Interviewer: The binding site on CutA, the divalent-cation tolerance protein from Bauldia sp., has a tryptophan on an exposed strand, a broad aromatic surface with charged neighbors. The binder is a nanobody. Here are the two chains, each numbered sequentially from its first residue.

Target, CutA: MLEVHVNFGNAGEASKVAREAVEKRLAAAANVHAPVQSFYWWQQEVRAAEEVPVVFKTTEMKVHDLMDFIARNHSYDTPGIVVHRPMTVHAKYLTWVEAEMRRPGRR

Starting nanobody: QVQLVESGGGLVQAGGSLRLSCAASGFVSSVIMEAWYRQAPGKEREWVAAIAPIWGGLKYADSVKGRFTISRDNAKNTVYLQMNSLKPEDTAVYYCYVGETTTYWGQGTQVTVSA

In silico complex, binder last:
């Protein structure tokens, strides 16, 4: 099991991409989080922005397809898509994720 | 506080062109993204074109790439969407979007493309 982490500029886009990824069986689940404050350099100053984090639960077989799906459907040209490998996963949860990811996706 | 006003929508034949405008008042220089979204009847609002200089600059949805152009006039504090080679599937309400510390949406402008 892998986690894919990415932020979106707004909750509407975050929710849409999260729902579609699950519908297509690119992820077994997706968590859309409360907005966070992001800091970044812009025009020689540190600026703040509101972003909406999403965490996807996926498999090694689907992770690249999921990353491609997120990138194509993200309004940023360079979205911060990062994959995390959990050290350990609860066995029943891992079984559930793998079973859900084998089911046919909605087109 | 930012207020967004869209204009330029209307009825056009397939193959035609329209230019949408989004005038912003109270605009601040800390904008992280300016974009156009659209919503067709019975569908979710979807991203169409964006300017996000920090995260790669310009980006277009695959369905409009090569036909639509987003641009900004800093002097007028206005964002444009030039829509060429319009198709009936481009029929939607088009929304202007500005993302900064807070997100802002315009009220929308209708674009209708007849066969």
């Amino acid at each position: 099991m892998l986690e894919v982490h990415v932020n979106f500029g707004n909750a509407g886009e975050a929710s849409k991409v999260a729902r579609e990824a699950v519908e297509k069986r690119l992820a077994a689940a997706a968590n859309v989080h409360a907005p966070v404050q992001s800091f970044y350099w812009w025009q020689q100053e540190v600026r703040a922005a509101e972003e909406v984090p999403v965490v996807f639960k996926t498999t090694e077989m689907k992770v690249h397809d999921l990353m491609d799906f997120i990138a194509r459907n993200h309004s940023y040209d360079t979205p911060g898509i990062v994959v995390h490998r959990p050290m350990t996963v609860h066995a029943k949860y891992l079984t559930w994720v793998e079973a859900e990811m084998r089911r046919p996706g909605r087109r | 506080q930012v207020q967004l006003v869209e204009s330029g929508g209307g009825l056009v034949q397939a193959g035609g062109s329209l230019r949408l405008s989004c005038a912003a008042s109270g605009f601040v220089s800390s904008v992280i993204m300016e974009a156009w979204y659209r919503q067709a009847p019975g569908k979710e609002r979807e991203w169409v074109a964006a300017i996000a200089p920090i995260w790669g600059g310009l980006k277009y949805a695959d369905s409009v790439k090569g036909r639509f152009t987003i641009s900004r006039d800093n002097a007028k504090n206005t964002v444009y969407l030039q829509m060429n080679s319009l198709k009936p599937e481009d029929t939607a309400v088009y929304y202007c979007y500005v993302g900064e510390t807070t997100t802002y949406w315009g009220q929308g402008t209708q674009v209708t493309v007849s066969a």

What surrounds that tryptophan, and how does the nanobody meet it?

Designer: The tryptophan is the target's W42. Nearby strands carry the target's Y40, E45, R47, A48, A49 and E50, while a loop presents H74, S75, Y76 and D77. In the starting design, binder I54 and P53 in CDR2 lie against W42, and binder I32 in CDR1 covers Y40 and A49. Binder W55 meets Y76, and binder K59 reaches backbone groups of A71, H74 and Y76. From the framework, binder Y37 hydrogen-bonds to N10 and E13, and binder E44 pairs with R19. One caution: the structures and the binding effects are all computed, and however plausible, none has been measured.

Interviewer: Take the first mutant, I54V/Y97H. One mutation is in CDR2, the other in CDR3. What happens?

Designer: Predicted affinity decreases sharply, so the starting design remains the working design. Binder I54 rests on the target's Y40 and W42, while Y97 hydrogen-bonds to the backbone of G9 and covers N10. The model can't place either replacement reliably. Valine is still greasy but smaller, and histidine is smaller than tyrosine, so reduced contact is a possible reason. The pair doesn't reveal which mutation matters more.

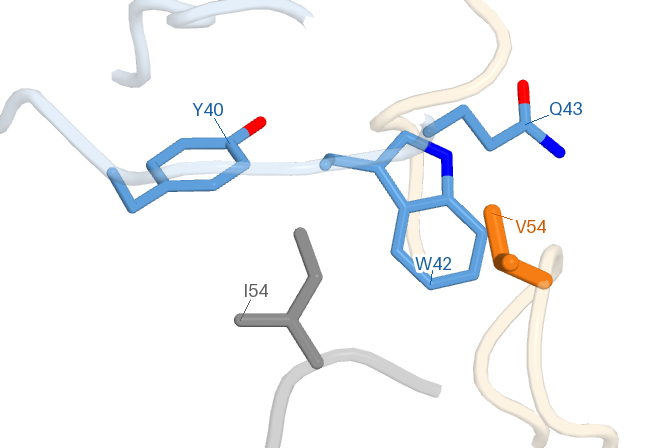
I54V beside target residues Y40, W42 and Q43, with the old side chain gray, the new one orange and the target blue; the variant is laid onto the earlier design's pose. Here and below, any dashes link polar atoms that lie close in one sampled model; some don't hold up in repeat predictions, and the text doesn't count them.

Interviewer: The next mutant is I54P/W55R, two neighbors in CDR2. How does it compare with the working design?

Designer: It is predicted to destabilize the complex strongly, and the working design stays unchanged. Before the mutations, I54 covers Y40 and W42; W55 lies on Y76 and shares backbone hydrogen bonds with D77 and T78. Neither P54 nor R55 has a dependable modelled position. Losing a large aromatic side chain at 55 probably hurts, but proline arrives at the same time, so the blame can't be divided.

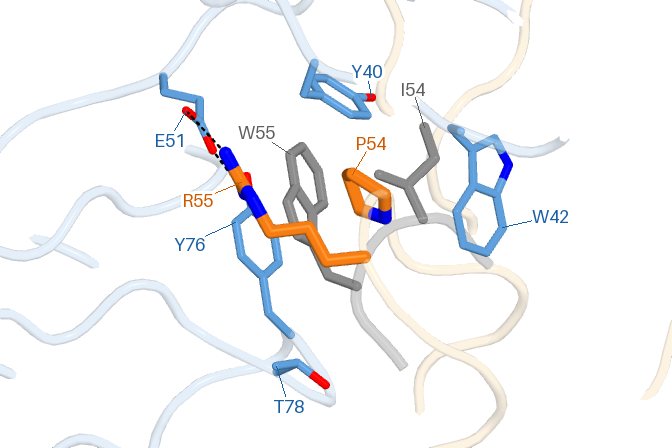
W55R and I54P near target residues Y40, W42, E51, Y76 and T78.

Interviewer: I54G/W55R keeps the same arginine but puts glycine at 54. Does computed binding change?

Designer: Computed binding goes down, though the drop is plain rather than large. The working design is still the starting one. Glycine has no side chain to cover Y40 and W42 as I54 does, and R55 replaces the aromatic surface that meets Y76. Again, the model is unsure where both new residues sit. Lost nonpolar contact is a reasonable inference, with the two contributions still tangled together.

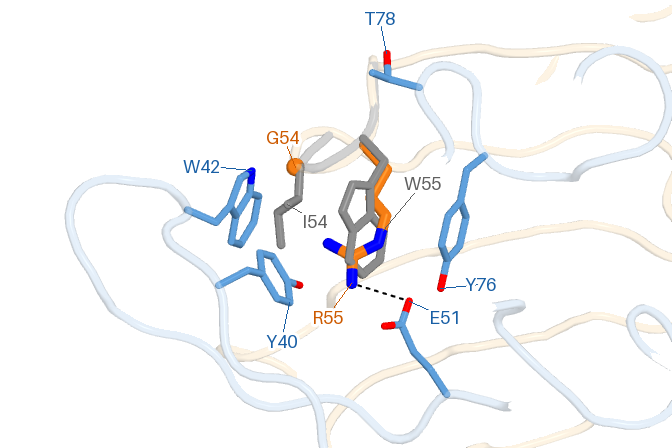
W55R and I54G near target residues Y40, W42, E51, Y76 and T78.

Interviewer: Now S29E/K59N, with one mutation in CDR1 and one in CDR2. What does the prediction say?

Designer: Predicted affinity is about the same, so the mutant isn't carried forward. S29 only grazes the target's R47, and E29 has no lasting contact. K59 hydrogen-bonds to the backbone of A71, H74 and Y76; N59 keeps the bonds to H74 and Y76 and still touches Y76 and D77. Asparagine is shorter but polar, which may be why most of this network survives. Binder W47 also gains contact with N73.

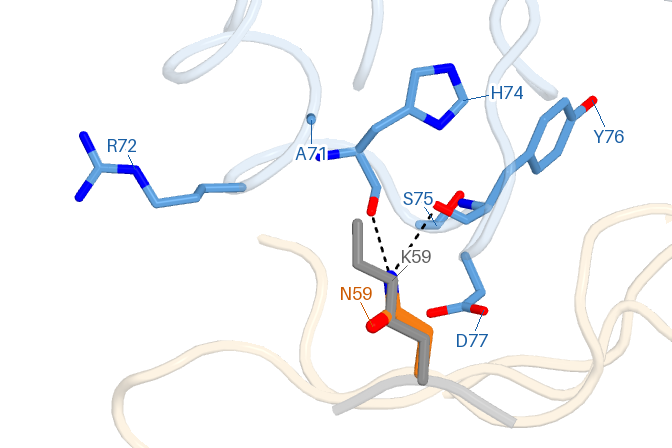
K59N near target residues A71, R72, H74, S75, Y76 and D77.

Interviewer: What about S29R/I32R/K59L, which puts two arginines in CDR1 and a leucine at 59?

Designer: This mutant is predicted to destabilize the complex by a large margin, and the working design stands. I32 starts against Y40 and A49, and K59 starts with its three backbone hydrogen bonds. None of the three new residues is placed with confidence. Leucine's side chain can't form hydrogen bonds, so losing that network is one likely cost. The two arginines could contribute as well; this combination doesn't separate them.

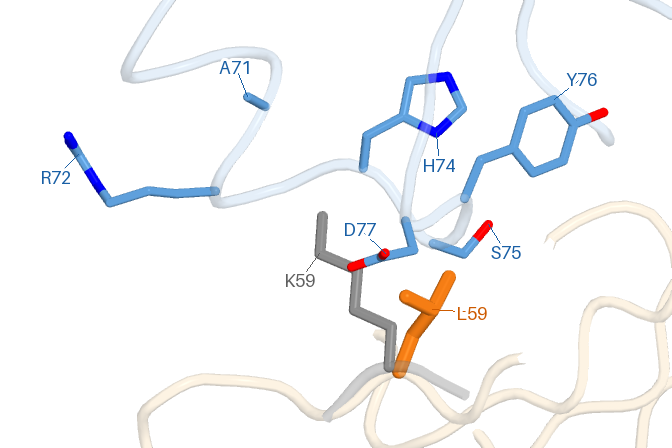
K59L near target residues A71, R72, H74, S75, Y76 and D77, with the variant laid onto the earlier design's pose.

Interviewer: W55R/T101G pairs the CDR2 arginine with a glycine in CDR3. Where does that land?

Designer: Computed binding goes down steeply, leaving the working design as it was. W55 gives up its place on Y76, and its backbone bonds to D77 and T78 are no longer reliably modelled. T101 makes only light contact with A48, A49 and E50, and G101 has no settled position either. Exchanging a broad aromatic for a charged chain may be costly here, but T101G could also play a part.

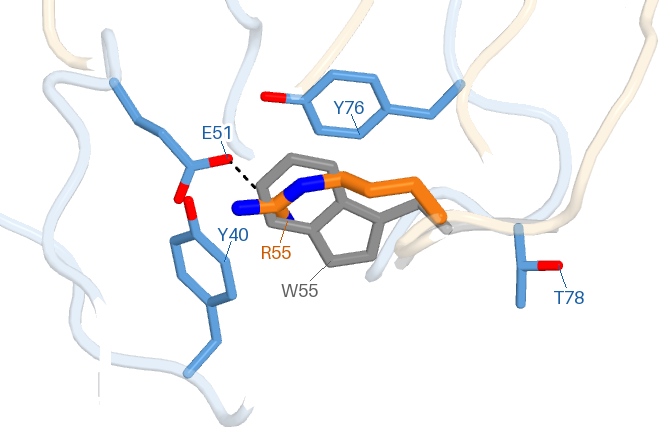
W55R near target residues Y40, E51, Y76 and T78.

Interviewer: M33R/T101E introduces a positive charge in CDR1 and a negative one in CDR3. What changes?

Designer: Predicted affinity increases, and this mutant becomes the working design. M33 touches S75 and Y76; R33 stays against Y76, hydrogen-bonds to it, and adds a bond to the backbone of E50. At 101, a light touch becomes firmer contact with A48. Binder S30 also gains a hydrogen bond to R47, and W55 now reaches Y40. The added polar bonds plausibly help, although the two mutations aren't tested apart.

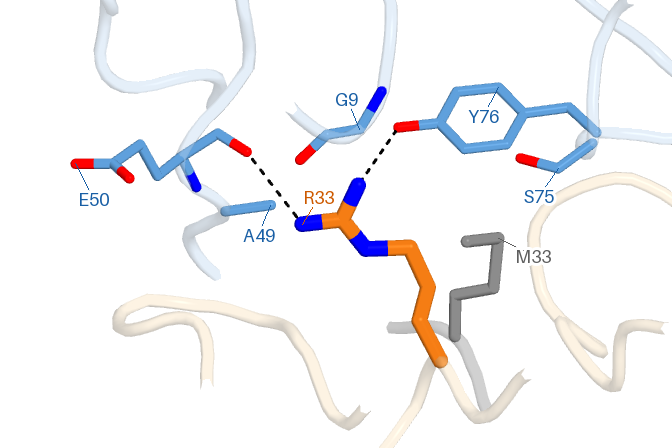
M33R near target residues G9, A49, E50, S75 and Y76.

Interviewer: On that new background, W55R/E100Y changes CDR2 and CDR3 together. What is the result?

Designer: It is predicted to destabilize the complex severely, so M33R/T101E remains the working design. W55 now covers both Y40 and Y76, while the backbone of E100 pairs with that of the target's E50. Neither replacement gets a trustworthy position. R55 sacrifices aromatic contact, and Y100 is much bulkier than glutamate. Either could be responsible, and the contacts don't settle it.

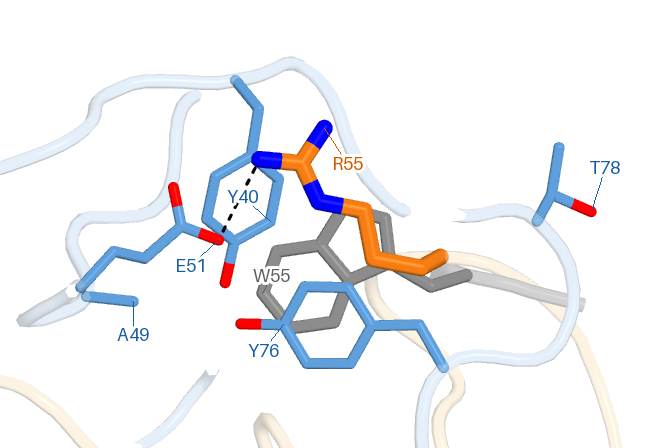
W55R near target residues Y40, A49, E51, Y76 and T78.

Interviewer: Next is S29R/I32L/E100D. It adds one charge, reshapes a greasy side chain and shortens an acid. How does it do?

Designer: Predicted affinity increases, and all three mutations enter the working design. D100 forms a salt bridge with the target's R47 and keeps the backbone bond to E50. L32 shifts from Y40 to W42 and R47. R29, however, sits near R47, and two positive charges should repel. The new salt bridge may outweigh that, but the three effects can't be separated. Binder S30 also gains a bond to Q43, and W47 touches N73.

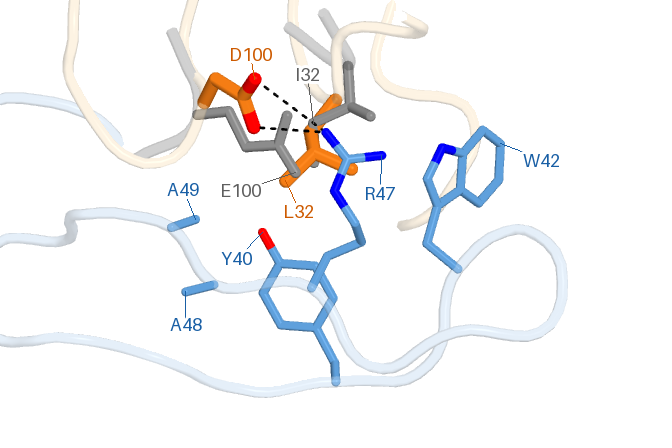
E100D and I32L near target residues Y40, W42, R47, A48 and A49.

Interviewer: R29W/G56Y brings in two large aromatics. Does the site accept them?

Designer: No; computed binding goes down by a wide margin, and R29 and G56 stay in the working design. R29 is close to R47, while G56 brushes D77 and T78. The model doesn't settle on positions for W29 or Y56. Their bulk may be hard to accommodate, Y56 especially because it replaces a residue with no side chain. That is only an inference, since both mutations arrive together.

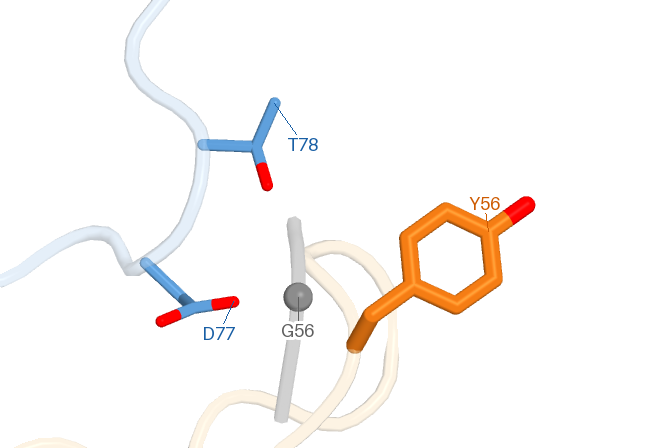
G56Y near target residues D77 and T78.

Interviewer: I54P/W55F/D100G touches three contact positions. What happens to the working design's network?

Designer: The mutant is predicted to destabilize the complex, a plain loss, and none of it is kept. P54 scarcely reaches W42 and T78, where I54 covers Y40 and W42. F55 remains aromatic but is smaller, and it loses Y40 and Y76. G100 retains the backbone bond to E50 but has no side chain to pair with R47. Several contacts therefore weaken together, so no single mutation can take the blame.

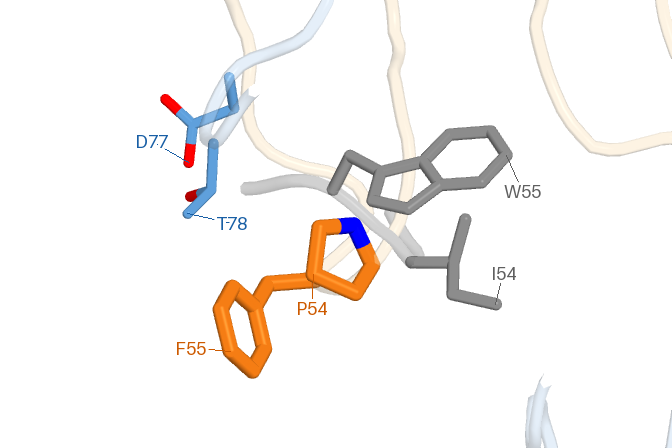
W55F and I54P near target residues D77 and T78, with the old binder laid onto the new pose.

Interviewer: What about S30N/G56R, with a modest polar change in CDR1 and a long charged chain in CDR2?

Designer: Predicted affinity decreases greatly, and the working design doesn't move. S30 hydrogen-bonds to Q43, and its backbone bonds to R47. N30 loses both and rests on W42 instead. R56 finds no lasting contact. Elsewhere, R33 loses its bond to the backbone of E50, and W55 loses Y40 and its backbone bond to D77. The lost polar bonds offer a likely explanation, without showing which mutation causes them.

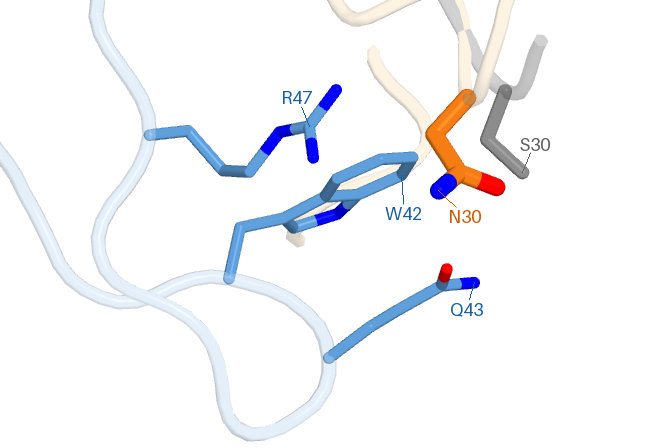
S30N near target residues W42, Q43 and R47.

Interviewer: G57S/G99Q gives side chains to two glycines, one in CDR2 and one in CDR3. What does that do?

Designer: It is predicted to stabilize the complex, and both mutations join the working design. Neither glycine has a steady contact beforehand. S57 now touches D77, and Q99 hydrogen-bonds to Y76. Y97 adds a bond to N10, and the backbone of E101 pairs with that of the target's E50. There are costs: S30 loses Q43, and R33 loses its hydrogen bonds to Y76 and the backbone of E50. The new polar contacts may compensate, but the credit is shared.

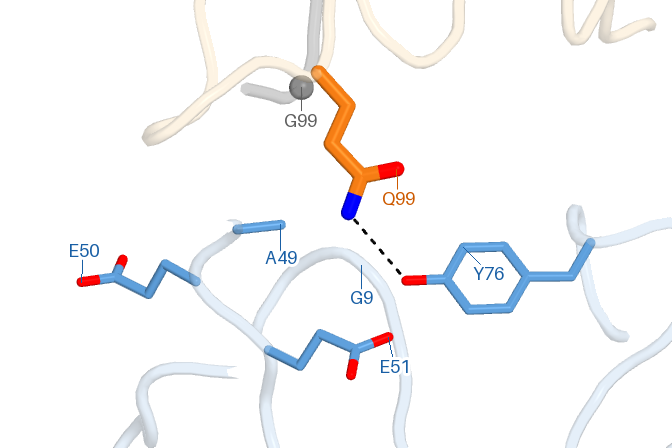
G99Q near target residues G9, A49, E50, E51 and Y76.

Interviewer: R29Q/L58K removes one positive charge and adds another nearby. How does it fare?

Designer: Computed binding goes down, plainly but not drastically, so the working design is retained. By this stage R29 forms a salt bridge with the target's E45 and also lies against R47, despite the matching charge. Q29 makes no steady contact. K58 only grazes D77, much as L58 does. An uncharged glutamine can't replace the salt bridge, which is the likeliest visible cause, though L58K isn't ruled out.

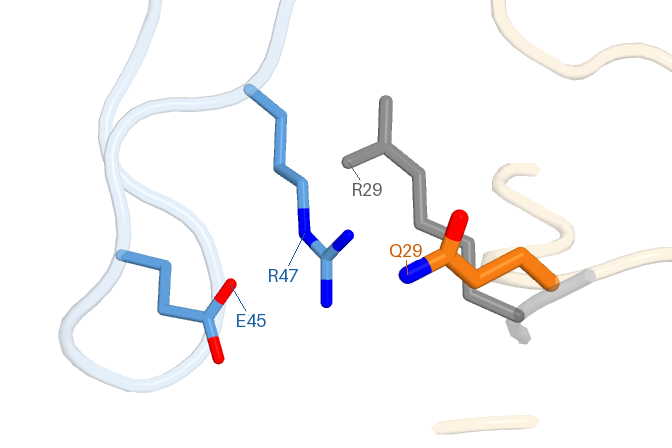
R29Q near target residues E45 and R47.

Interviewer: With A50H/E101R, the binder changes in CDR2 and has a charge reversed in CDR3. What is predicted?

Designer: A severe loss of predicted affinity; both mutations are left out. The binder's A50 lightly touches S75. E101 lies on A48 and shares a backbone hydrogen bond with the target's E50. Neither H50 nor R101 is modelled dependably. Reversing the charge at 101 may disturb this region, and histidine adds bulk at 50, but the result can't be assigned to one of them.

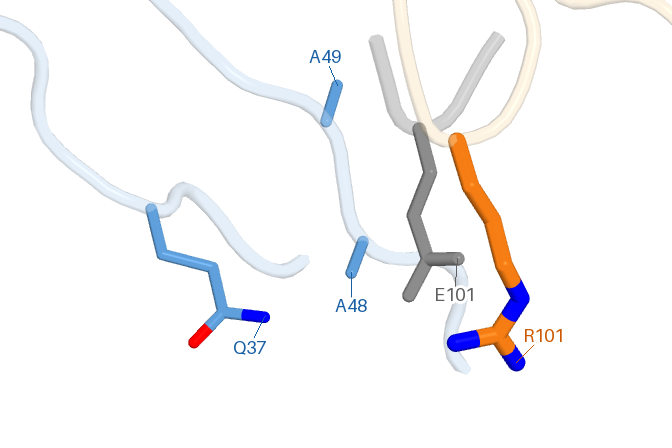
E101R near target residues Q37, A48 and A49, with the variant laid onto the earlier design's pose.

Interviewer: L32E/E101H puts a charge where leucine sits and takes one away in CDR3. Does the complex tolerate that?

Designer: It is predicted to destabilize the complex strongly, and the working design survives intact. L32 spans Y40, R47 and A49; E32 keeps only Y40, with a hydrogen bond added. H101 still touches A48 and bonds to its backbone. Meanwhile, R29 loses its salt bridge with E45 and its contact with R47. Replacing a greasy side chain with a charged one is a plausible problem, but E101H changes too.

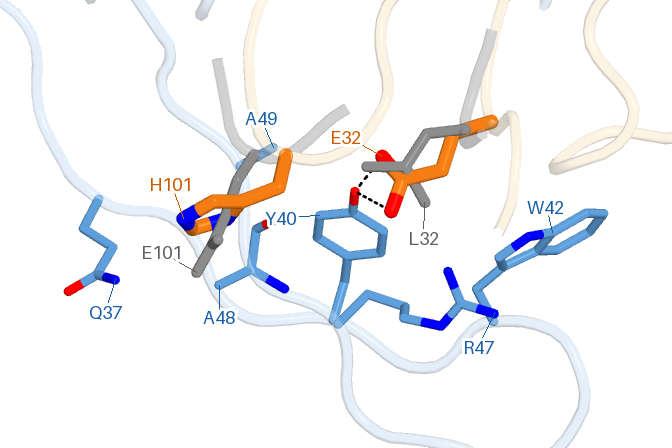
L32E and E101H near target residues Q37, Y40, W42, R47, A48 and A49.

Interviewer: A50H/S57Q gives two CDR2 positions longer side chains. What do the contacts and the outcome show?

Designer: Computed binding goes down heavily, although the local contacts look richer, and the working design stays put. H50 bonds to the backbone of S75 and covers S75 and Y76. Q57 still meets D77 and adds a bond to T78. In CDR3, Y97 loses its bond to N10, and Q99 exchanges Y76 for the backbone of E50. Those losses seem too small to account for the full drop, so the contacts leave this result largely unexplained.

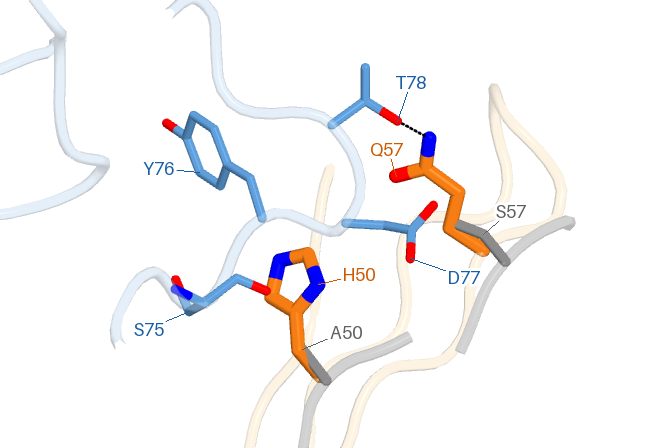
A50H and S57Q near target residues S75, Y76, D77 and T78.

Interviewer: R29F/I54P replaces a charged residue with an aromatic and puts proline in CDR2. What happens?

Designer: Predicted affinity decreases by a large amount, and neither mutation is accepted. F29 loses the salt bridge with E45 and the contact with R47. P54 leaves Y40 and W42 for T78. Q99 also gives up Y76 for the backbone of E50, and the backbone bond between E101 and the target's E50 disappears. Phenylalanine can't replace arginine's charge, a likely part of the loss, but P54 may matter too.

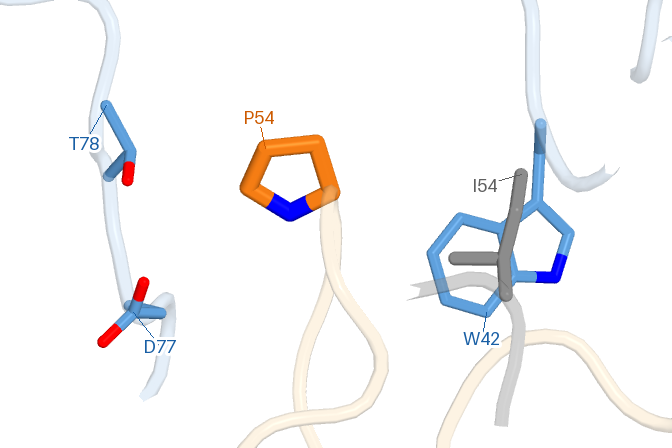
I54P near target residues W42, D77 and T78, with the old binder laid onto the new pose.

Interviewer: Then A52D/I54G, both in CDR2: one residue gains an acid, the other loses its side chain. How does it compare?

Designer: It is predicted to stabilize the complex, so both mutations enter the working design. I54 gives up its packing on Y40 and W42, and G54 only skims W42 and Q43. D52 lightly touches W42. Elsewhere, the binder's D62 gains a salt bridge with R72, while L32 loses Y40. That new charge pair may help offset the lost packing, but the contacts don't fully explain the gain or isolate either mutation.

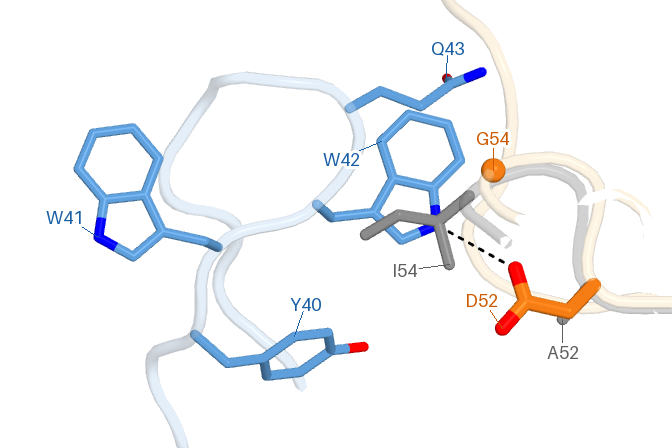
I54G and A52D near target residues Y40, W41, W42 and Q43.

Interviewer: Which design is the overall best, and what has changed from the start?

Designer: This last mutant is. It carries S29R/I32L/M33R/A52D/I54G/G57S/G99Q/E100D/T101E, and its predicted affinity is far higher than the starting design's.

Final nanobody: QVQLVESGGGLVQAGGSLRLSCAASGFVRSVLREAWYRQAPGKEREWVAAIDPGWGSLKYADSVKGRFTISRDNAKNTVYLQMNSLKPEDTAVYYCYVQDETTYWGQGTQVTVSA

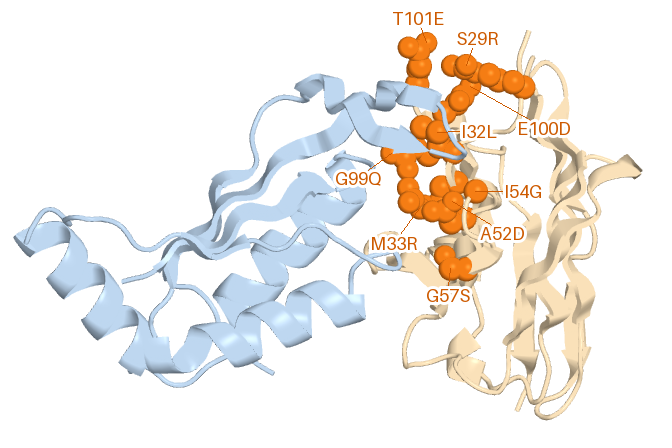
The whole final complex, with the target pale blue, the binder pale orange, and the side chains that differ from the start shown as orange spheres.

Interviewer: So what does this target want from a binder?

Designer: The predictions favor charge matched to the exposed strands. Binder R29 pairs with the target's E45, and D100 pairs with R47. Glutamine, tryptophan and phenylalanine at 29 all come with losses, as do tyrosine and glycine at 100, always alongside other mutations. At 32, a greasy leucine against W42, R47 and A49 is favored; arginine and glutamate appear only in weaker mutants.

Facing the target's Y76 loop, the predictions favor R33 and Q99, with K59 reaching the backbone of A71, H74 and Y76. Position 59 appears to need a polar side chain: asparagine accompanies an unchanged result, leucine a large loss. Y97 is worth keeping for G9 and N10, and E101 for A48 and the backbone of E50. The framework helps too, through Y37 with N10 and E13, E44 with R19, and D62 with R72.

W55 is best left as a large aromatic, since every mutant with arginine or phenylalanine there is predicted to be weaker. Keep S30 and A50, avoid bulk at G56, and prefer a small serine at 57. Position 54 needs more caution: proline and valine occur only in losing combinations, while glycine loses beside W55R but gains beside A52D. The predictions therefore favor G54 together with D52, not glycine as a general rule. Since most of these mutations are tested in groups, each lesson is a guide to what to try, not proof of what one residue does.